# Substitutions in a nanobody against a DUF3343 protein

The target is a DUF3343 domain-containing protein from Sporomusaceae, and the sequence shown may be just one domain of it. The site is formed by two helical stretches and the loops next to them. The binder is a nanobody (VHH) of 120 residues.

Target sequence: MPYWVITFPSVYQAYRAEKLLLQAGLPGKLIAVPRQLSGSCEGLALRLESEETARQAVECLKQAGVPLLKEAFSIAK

Starting nanobody: QVQLQESGGGLVQPGGSLRLSCAASGSISNIILMGWYRQTPGNQRELVATILSSGITIYADSLKGRFTISRENAENTVYLQMNSLKPEDTAIYYCKYLLLLSPGVLVSYWGQGTQVTVSS

In silico complex, binder last:
């Protein structure tokens, strides 16, 4: 099953996003940025399990002014 | 400052319904979300439902569609319609507003809580 990933310009912004989404009832799991997007494990991304929750999360983060690098996109597993 | 006042709690029989209200007063701007949480003795507050400023609603899975969150834009009021109440729904219910005060600055405001008791 695919999962969806949101990426951020910094680790700080990823932590902000996680905290905000928890408050909204859309908890994402922080993961290392998948290798498909980067050759390094330095960054953090948020994993979401459905397209609907990922879309809702992107809307919530945008409304709160959390900068995103890449909006939610699927990663095949 | 923002002040939140819950109302609508009380004692109800199993299978009954209650409608909680949470009115916000004070300097209210840039609401990101409004929501309801509940707490039983000895446990942490758990999310019941949130409604985003966009109108998107999100519910805890355990509630199985028995509760509906809604808002009244003109009055800065959020509601929780609770149907088919069960003894396990007995808790103190708190409303929460999350506001964006300035870029990157979010602040949460909580109500004082309203008791809901479902007697079996």
């Amino acid at each position: 099953m695919p999962y969806w990933v949101i990426t951020f310009p910094s680790v700080y912004q990823a932590y902000r996003a996680e905290k905000l989404l928890l408050q909204a009832g859309l908890p994402g799991k922080l993961i290392a940025v998948p290798r498909q997007l980067s050759g390094s494990c330095e960054g953090l991304a948020l994993r979401l399990e459905s397209e609907e929750t990922a879309r809702q999360a992107v809307e919530c983060l945008k409304q709160a002014g959390v900068p995103l690098l890449k909006e939610a996109f699927s990663i095949a597993k | 400052q923002v002040q939140l006042q819950e109302s609508g709690g009380g004692l109800v029989q199993p299978g009954g319904s209650l409608r909680l209200s949470c009115a916000a007063s004070g300097s209210i701007s840039n609401i990101i979300l409004m929501g309801w949480y509940r707490q039983t003795p000895g446990n942490q507050r758990e999310l019941v439902a949130t409604i985003l400023s966009s109108g998107i609603t999100i519910y805890a899975d355990s509630l199985k569609g028995r509760f509906t969150i809604s808002r009244e834009n003109a009055e800065n009021t959020v509601y929780l319609q609770m149907n088919s109440l069960k003894p396990e729904d007995t808790a103190i219910y708190y409303c929460k507003y999350l506001l964006l005060l300035s870029p990157g600055v979010l602040v949460s405001y909580w109500g004082q809580g309203t008791q809901v008791t479902v007697s079996s």

All structures here are computed, and every effect on binding comes from a calculated assessment of the interface rather than an experiment. Residues are numbered sequentially along each chain, not by an antibody scheme.

At the start, the target's Q23, A24, G25 and L26 meet the binder's framework and all three CDRs. Across the site, the target's Q56, E59, C60 and Q63 face CDR2, and its A64 touches CDR1 and CDR3. Each round makes substitutions in the binder and is compared with the reference, the best design up to that point.

## Round 1: S to Y at position 53, S to N at position 54, L to W at position 100

With Y53, N54 and W100, the binder ranks far worse, and the starting design remains the reference. In CDR2, S53 hydrogen-bonds to the target's Q63 and S54 grazes it, while L100 in CDR3 rests against the target's A64. The variant has no reliable pose. All three replacements are larger, so crowding is plausible, but none can be singled out.

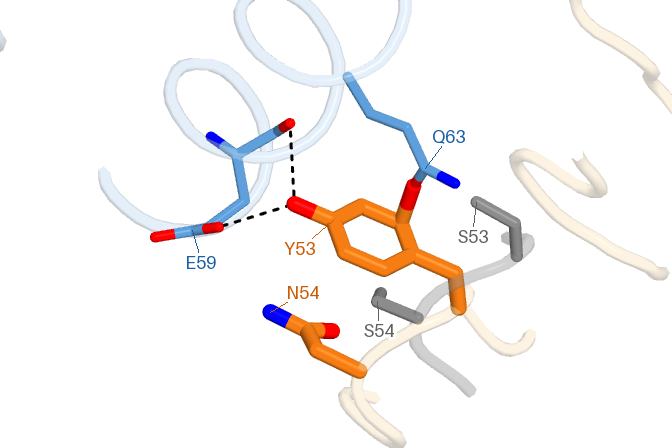
S to Y at position 53 and S to N at position 54 near the target's E59 and Q63, with old side chains gray, new ones orange and target residues blue. The close-ups each come from a single predicted structure, whose polar contacts are dashed; only those that persist from model to model count as bonds in the text.

## Round 2: I to V at position 32, I to R at position 58

The V32 and R58 variant ranks about the same as the reference and is not kept. In CDR1, I32 touches the target's Q63 and A64, whereas V32 touches C60 and Q63. In CDR2, I58 lies over the target's G25 and L26. The longer, charged R58 hydrogen-bonds to the target's T53 and G25 backbone and lies along L26, E52 and Q56.

The pose shifts. The binder's T50 and L52 pick up the target's Q56, but binder L33 leaves A24, and binder Y37 and T50 lose their hydrogen bonds to the backbone of Q23 and A24. Gains and losses appear to cancel.

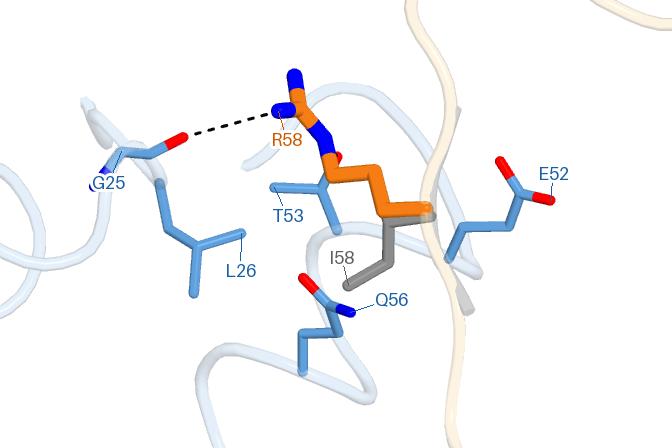
I to R at position 58 with the target's G25, L26, E52, T53 and Q56, the old binder laid onto the new pose.

## Round 3: I to V at position 31

Shortening this CDR1 side chain leaves the ranking essentially unchanged, and the reference stays. Neither I31 nor V31 keeps a steady contact with the target, which fits the outcome. The binder's T50 no longer rests against the target's A24, at no evident cost.

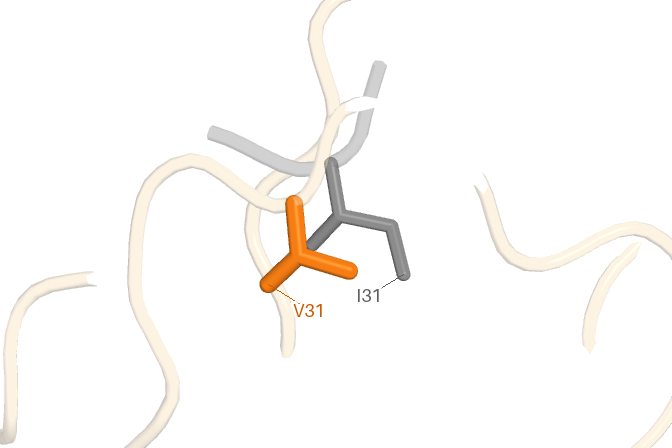
I to V at position 31, with no target residue close enough to be drawn.

## Round 4: I to P at position 32

Proline here ranks worse and is dropped. I32 gives CDR1 a nonpolar contact with the target's Q63 and A64, and with P32 the binder cannot be placed with confidence. Proline has less reach, restricts the backbone and lacks an amide hydrogen, so it may disturb the loop as well as the contact.

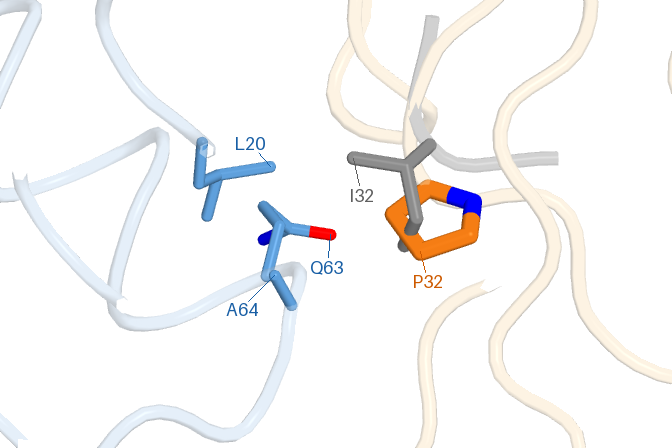
I to P at position 32 beside the target's L20, Q63 and A64.

## Round 5: L to I at position 33, S to Y at position 54

Together, I33 and Y54 rank about level with the reference, which is retained. In CDR1, L33 touches the target's A24, and I33 adds Q23. Where S54 only brushes the target's Q63, Y54 lies against E59 and Q63 and hydrogen-bonds to the C60 backbone. There is evidently room for a ring at position 54, but the contacts do not explain why this wider coverage brings no gain.

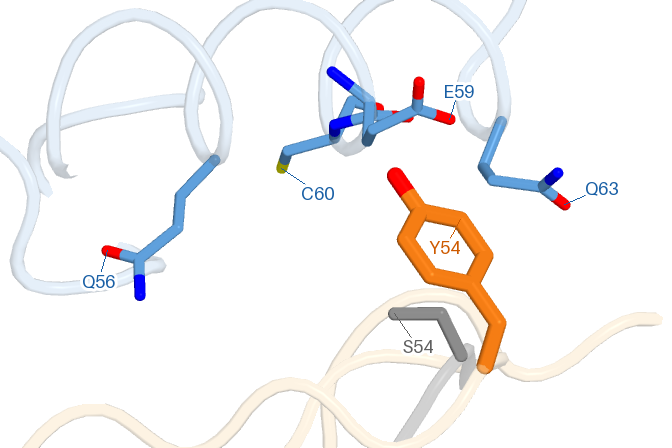
S to Y at position 54 with the target's Q56, E59, C60 and Q63.

## Round 6: I to N at position 32, L to H at position 33, T to W at position 50

A far worse ranking follows from N32, H33 and W50, and the set is discarded. The binder's I32 and L33 supply nonpolar contacts with the target's Q63, A64 and A24. T50, in CDR2, both touches the target's A24 and hydrogen-bonds to its backbone. No trustworthy pose emerges for the variant. The polar CDR1 residues, the bulk of tryptophan so near the target's main chain, or both could be responsible.

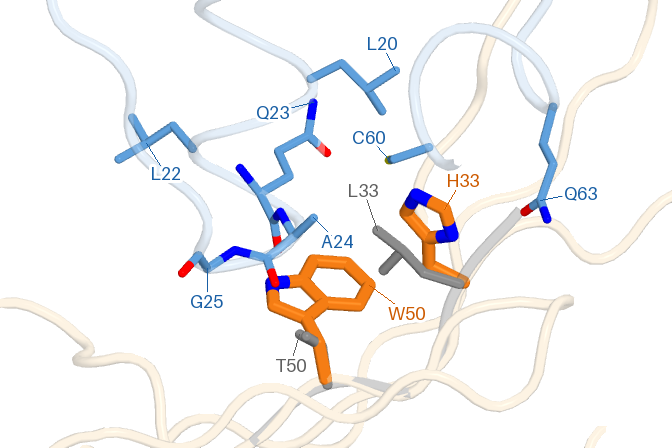
T to W at position 50 and L to H at position 33, laid onto the earlier pose near the target's Q23, A24, G25 and C60.

## Round 7: T to L at position 50, S to T at position 54

The binder carrying L50 and T54 ranks far worse, so the reference holds. Its placement on the target is uncertain. Leucine has no hydroxyl to reproduce the hydrogen bond from T50 to the target's A24 backbone. S54 only skims the target's Q63, and that position accepts tyrosine in round 5. Position 50 is therefore the likelier cause, though it is never changed alone.

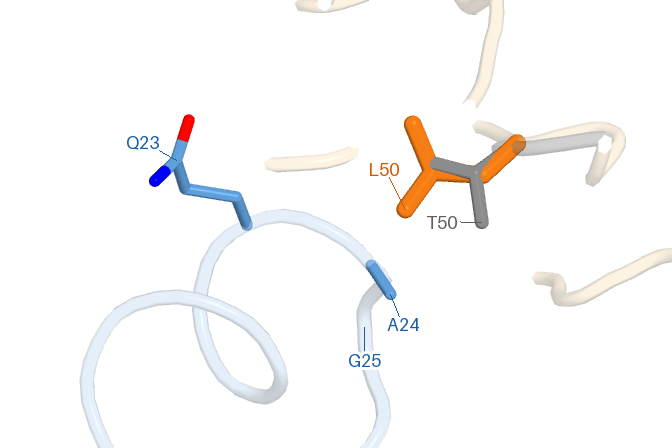
T to L at position 50, laid onto the earlier pose beside the target's Q23, A24 and G25.

## Round 8: I to S at position 56, I to V at position 58, L to W at position 106

The combination of S56, V58 and W106 ranks better and becomes the reference. In CDR3, L106 touches only the target's A64, while W106 spreads across R16, L20, A64 and V66. A broad indole ring suits this mostly nonpolar patch.

In CDR2, I56 rests against the target's Q56 and E59, whereas S56 makes only glancing contact with R55 and Q56. V58 keeps the contacts of I58 with the target's G25 and L26. The binder's L52 now meets the target's Q56, and the backbones of binder T57 and G104 hydrogen-bond to Q56 and R16 respectively. The bond from binder S53 to Q63 is lost. This round alone cannot divide the credit among the substitutions.

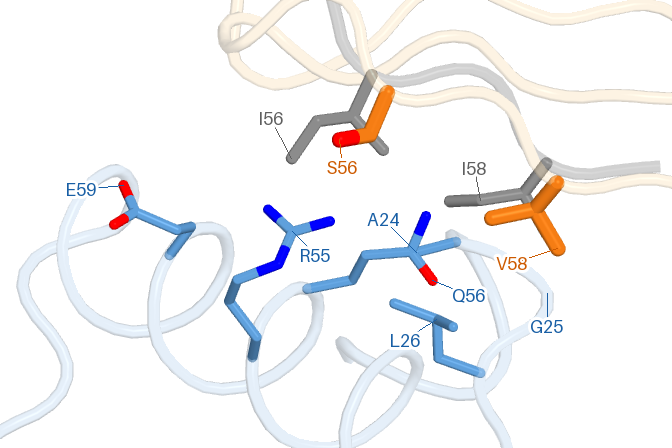
I to V at position 58 and I to S at position 56 near the target's G25, L26, R55, Q56 and E59.

## Round 9: W to M at position 106

Methionine ranks worse, so W106 stays. Of the target's R16, L20, A64 and V66, M106 reaches only L20. The binder's T50 and V58 also lose their nonpolar contacts with the target's A24 and G25. Binder S53 regains its bond to Q63, and binder K96 switches from the Q23 side chain to its backbone. Since methionine is also hydrophobic, the breadth of the tryptophan ring is probably what matters.

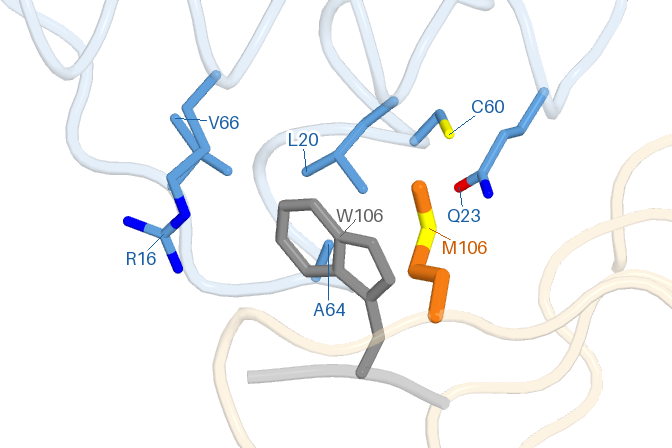
W to M at position 106 with the target's R16, L20, A64 and V66.

## Round 10: L to F at position 33

With F33 the design ranks better, giving a new reference. L33 touches the target's A24, and the phenyl ring covers both Q23 and A24. In CDR3, W106 gains a hydrogen bond to the target's A64 backbone as G104 loses one. I33 also reaches Q23 in round 5 without a gain, so the advantage may lie in the ring's larger, flatter surface, although the backgrounds differ.

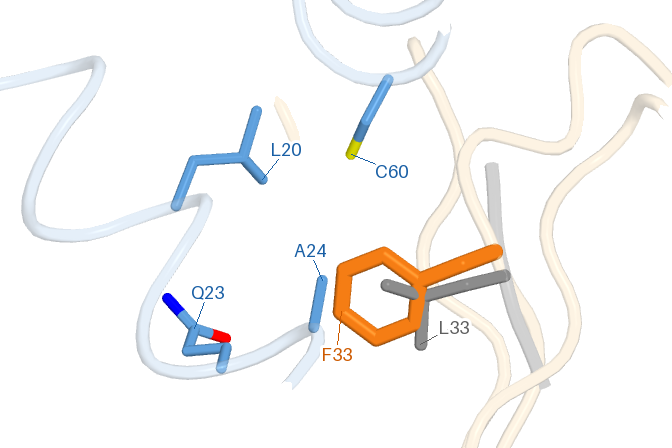
L to F at position 33 beside the target's L20, Q23, A24 and C60.

## Round 11: I to F at position 32, S to K at position 56

This pair, F32 and K56, ranks far worse and is set aside. In the reference, I32 sits against the target's Q63 and A64, and the binder's S56 now hydrogen-bonds to the target's Q56. The variant yields no dependable pose. A ring may be too large at position 32, or the long, charged lysine may fit poorly near the target's Q56 and R55.

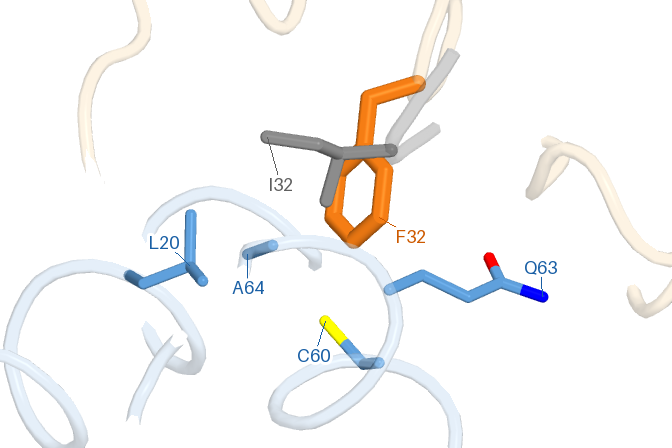
I to F at position 32 near the target's L20, C60, Q63 and A64.

## Round 12: L to Y at position 52, S to T at position 53, V to F at position 58

Y52, T53 and F58 together rank far worse, leaving the reference in place. These CDR2 positions span the site: L52 meets the target's Q56 and C60, S53 meets Q63, and V58 meets G25 and L26. The prediction does not settle on a pose. Two added rings could hold the loop away from the target, though T53 cannot be ruled out.

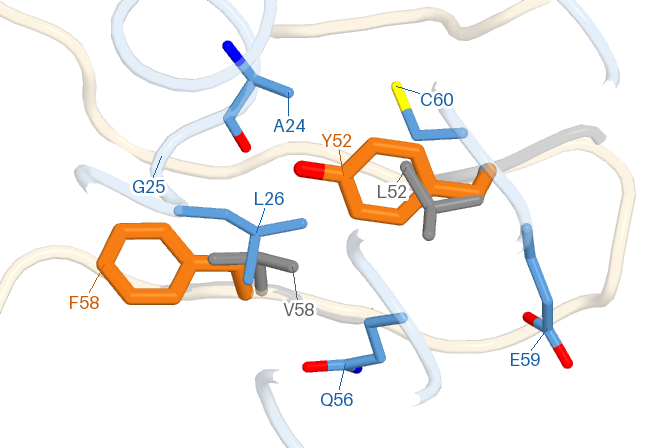
L to Y at position 52 and V to F at position 58, laid onto the earlier pose near the target's G25, L26, Q56 and C60.

## Round 13: N to L at position 30, I to Y at position 32, F to Y at position 33

Rebuilding CDR1 with L30, Y32 and Y33 ranks far worse, and none is carried forward. N30 just grazes the target's Q63, I32 touches Q63 and A64, and F33 covers Q23 and A24. No convincing pose is found for the variant. As in round 11, a ring at position 32 accompanies the decline, but the new hydroxyl at position 33 or the leucine could also contribute.

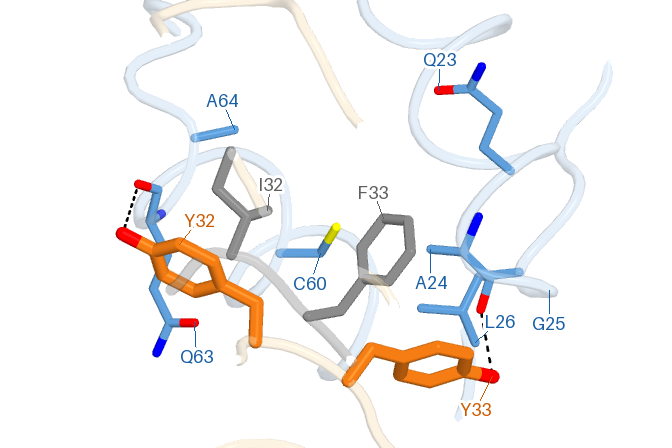
I to Y at position 32 and F to Y at position 33 with the target's Q23, A24, C60, Q63 and A64.

## Round 14: I to V at position 31, G to A at position 104

The design with V31 and A104 ranks better and takes over as the reference. By now, binder position 31 hydrogen-bonds to the target's Q63 and position 104 to its R16. Both use the backbone, and both bonds survive the substitutions. The gains are in CDR2, where L52 touches the target's E59 and the S54 backbone hydrogen-bonds to it.

Alanine may steady CDR3 by limiting its flexibility. However, V31 is tested alone only in an earlier background, so neither substitution can claim the improvement.

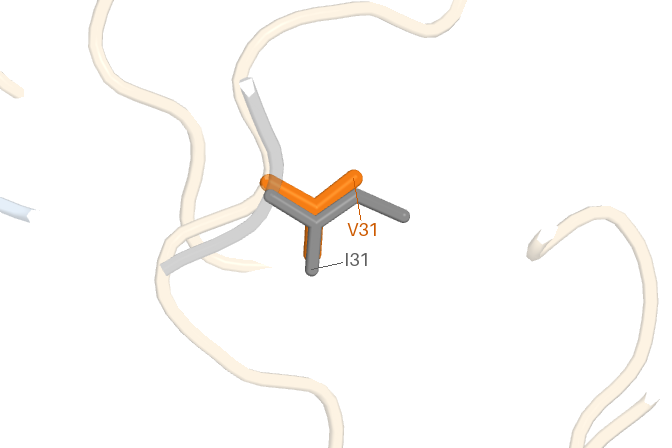
I to V at position 31, with no target residue near enough to appear.

## Round 15: F to V at position 33

Valine ranks worse, and F33 is retained. V33 keeps the target's A24 but falls short of Q23. The binder's Y37 loses its bond to the Q23 backbone, and its T50 no longer rests against A24. Binder S53 trades a close contact with Q63 for a hydrogen bond, while binder I32 gains C60 and K96 gains the Q23 backbone. These additions do not compensate, which supports a need for nonpolar bulk at position 33.

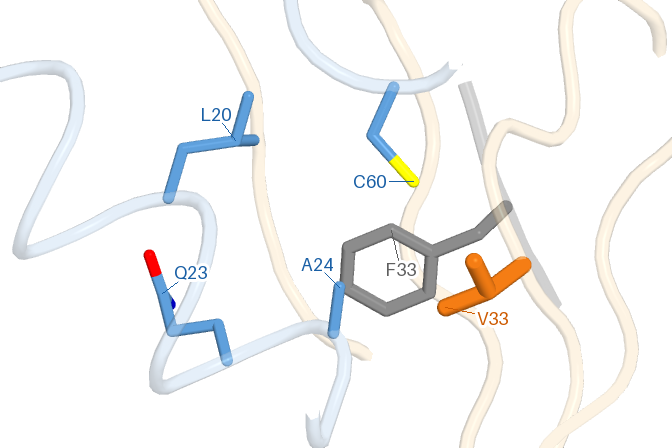
F to V at position 33 beside the target's L20, Q23, A24 and C60.

## Round 16: F to H at position 33, S to N at position 53, S to I at position 108

With H33, N53 and I108, the binder ranks far worse, and the reference is unchanged. H33 touches the target's Q23 and A24 as F33 does. N53 hydrogen-bonds to the target's Q63, which S53 simply touches. In CDR3, S108 by now has no steady contact, whereas I108 meets the target's Q23.

The binder's K96 gains a bond to the Q23 backbone, but its V31 loses the bond to Q63 and its L52 leaves C60. These changes hardly explain so large a drop. Burying a polar histidine may be costly, though that is not isolated.

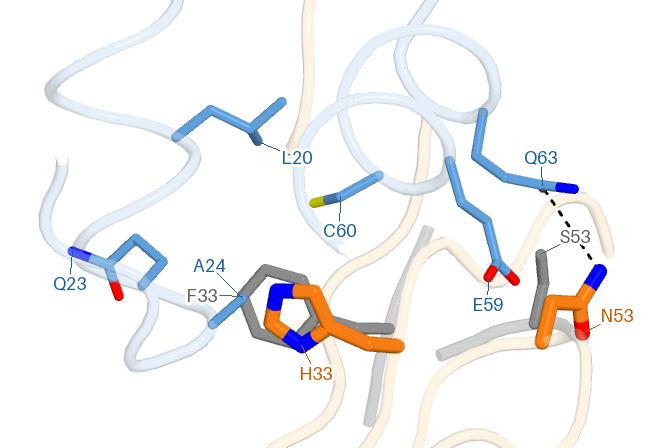
F to H at position 33 and S to N at position 53 with the target's Q23, A24, E59 and Q63.

## The resulting design

The best design is the reference from round 14, which ranks far better than the start and has a confidently predicted interface. It carries S56, V58 and W106 from round 8, F33 from round 10, and V31 and A104 from round 14.

Final nanobody: QVQLQESGGGLVQPGGSLRLSCAASGSISNVIFMGWYRQTPGNQRELVATILSSGSTVYADSLKGRFTISRENAENTVYLQMNSLKPEDTAIYYCKYLLLLSPAVWVSYWGQGTQVTVSS

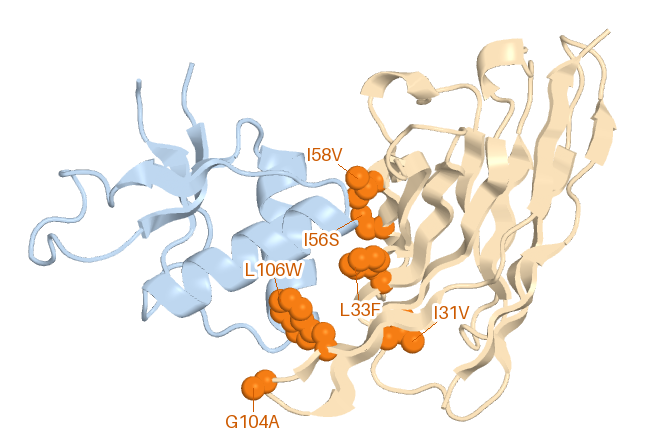
The whole final complex, with the target pale blue, the binder pale orange and the side chains that differ from the start as orange spheres.

## What the predictions favor on this target

The clearest preferences are for two aromatic binder residues, each supported by single substitutions. Tryptophan at position 106 covers the target's R16, L20, A64 and V66 and outranks methionine. Phenylalanine at position 33 covers the target's Q23 and A24 and outranks leucine and valine.

Around them, the best design keeps aliphatic side chains: I32 against the target's Q63 and A64, L100 against A64, L52 against Q56, E59 and C60, V58 against G25 and L26, and framework L47 against G25. Polar binder residues complete the interface, with T50 bonding to the target's A24 backbone, Y37 and K96 to Q23, S54 to E59 and S56 to Q56. The binder's backbone adds bonds from positions 31, 57 and 104 to the target's Q63, Q56 and R16, respectively. Most of these roles rest on modelled contacts rather than isolated tests.

The predictions disfavor proline at binder position 32. Less certainly, because they appear only in combinations, they argue against rings at 32, 52, 53, 58 and 100, larger residues at 50 and polar rings at 33. Extra contacts alone, as with R58 or Y54, do not guarantee better predicted binding.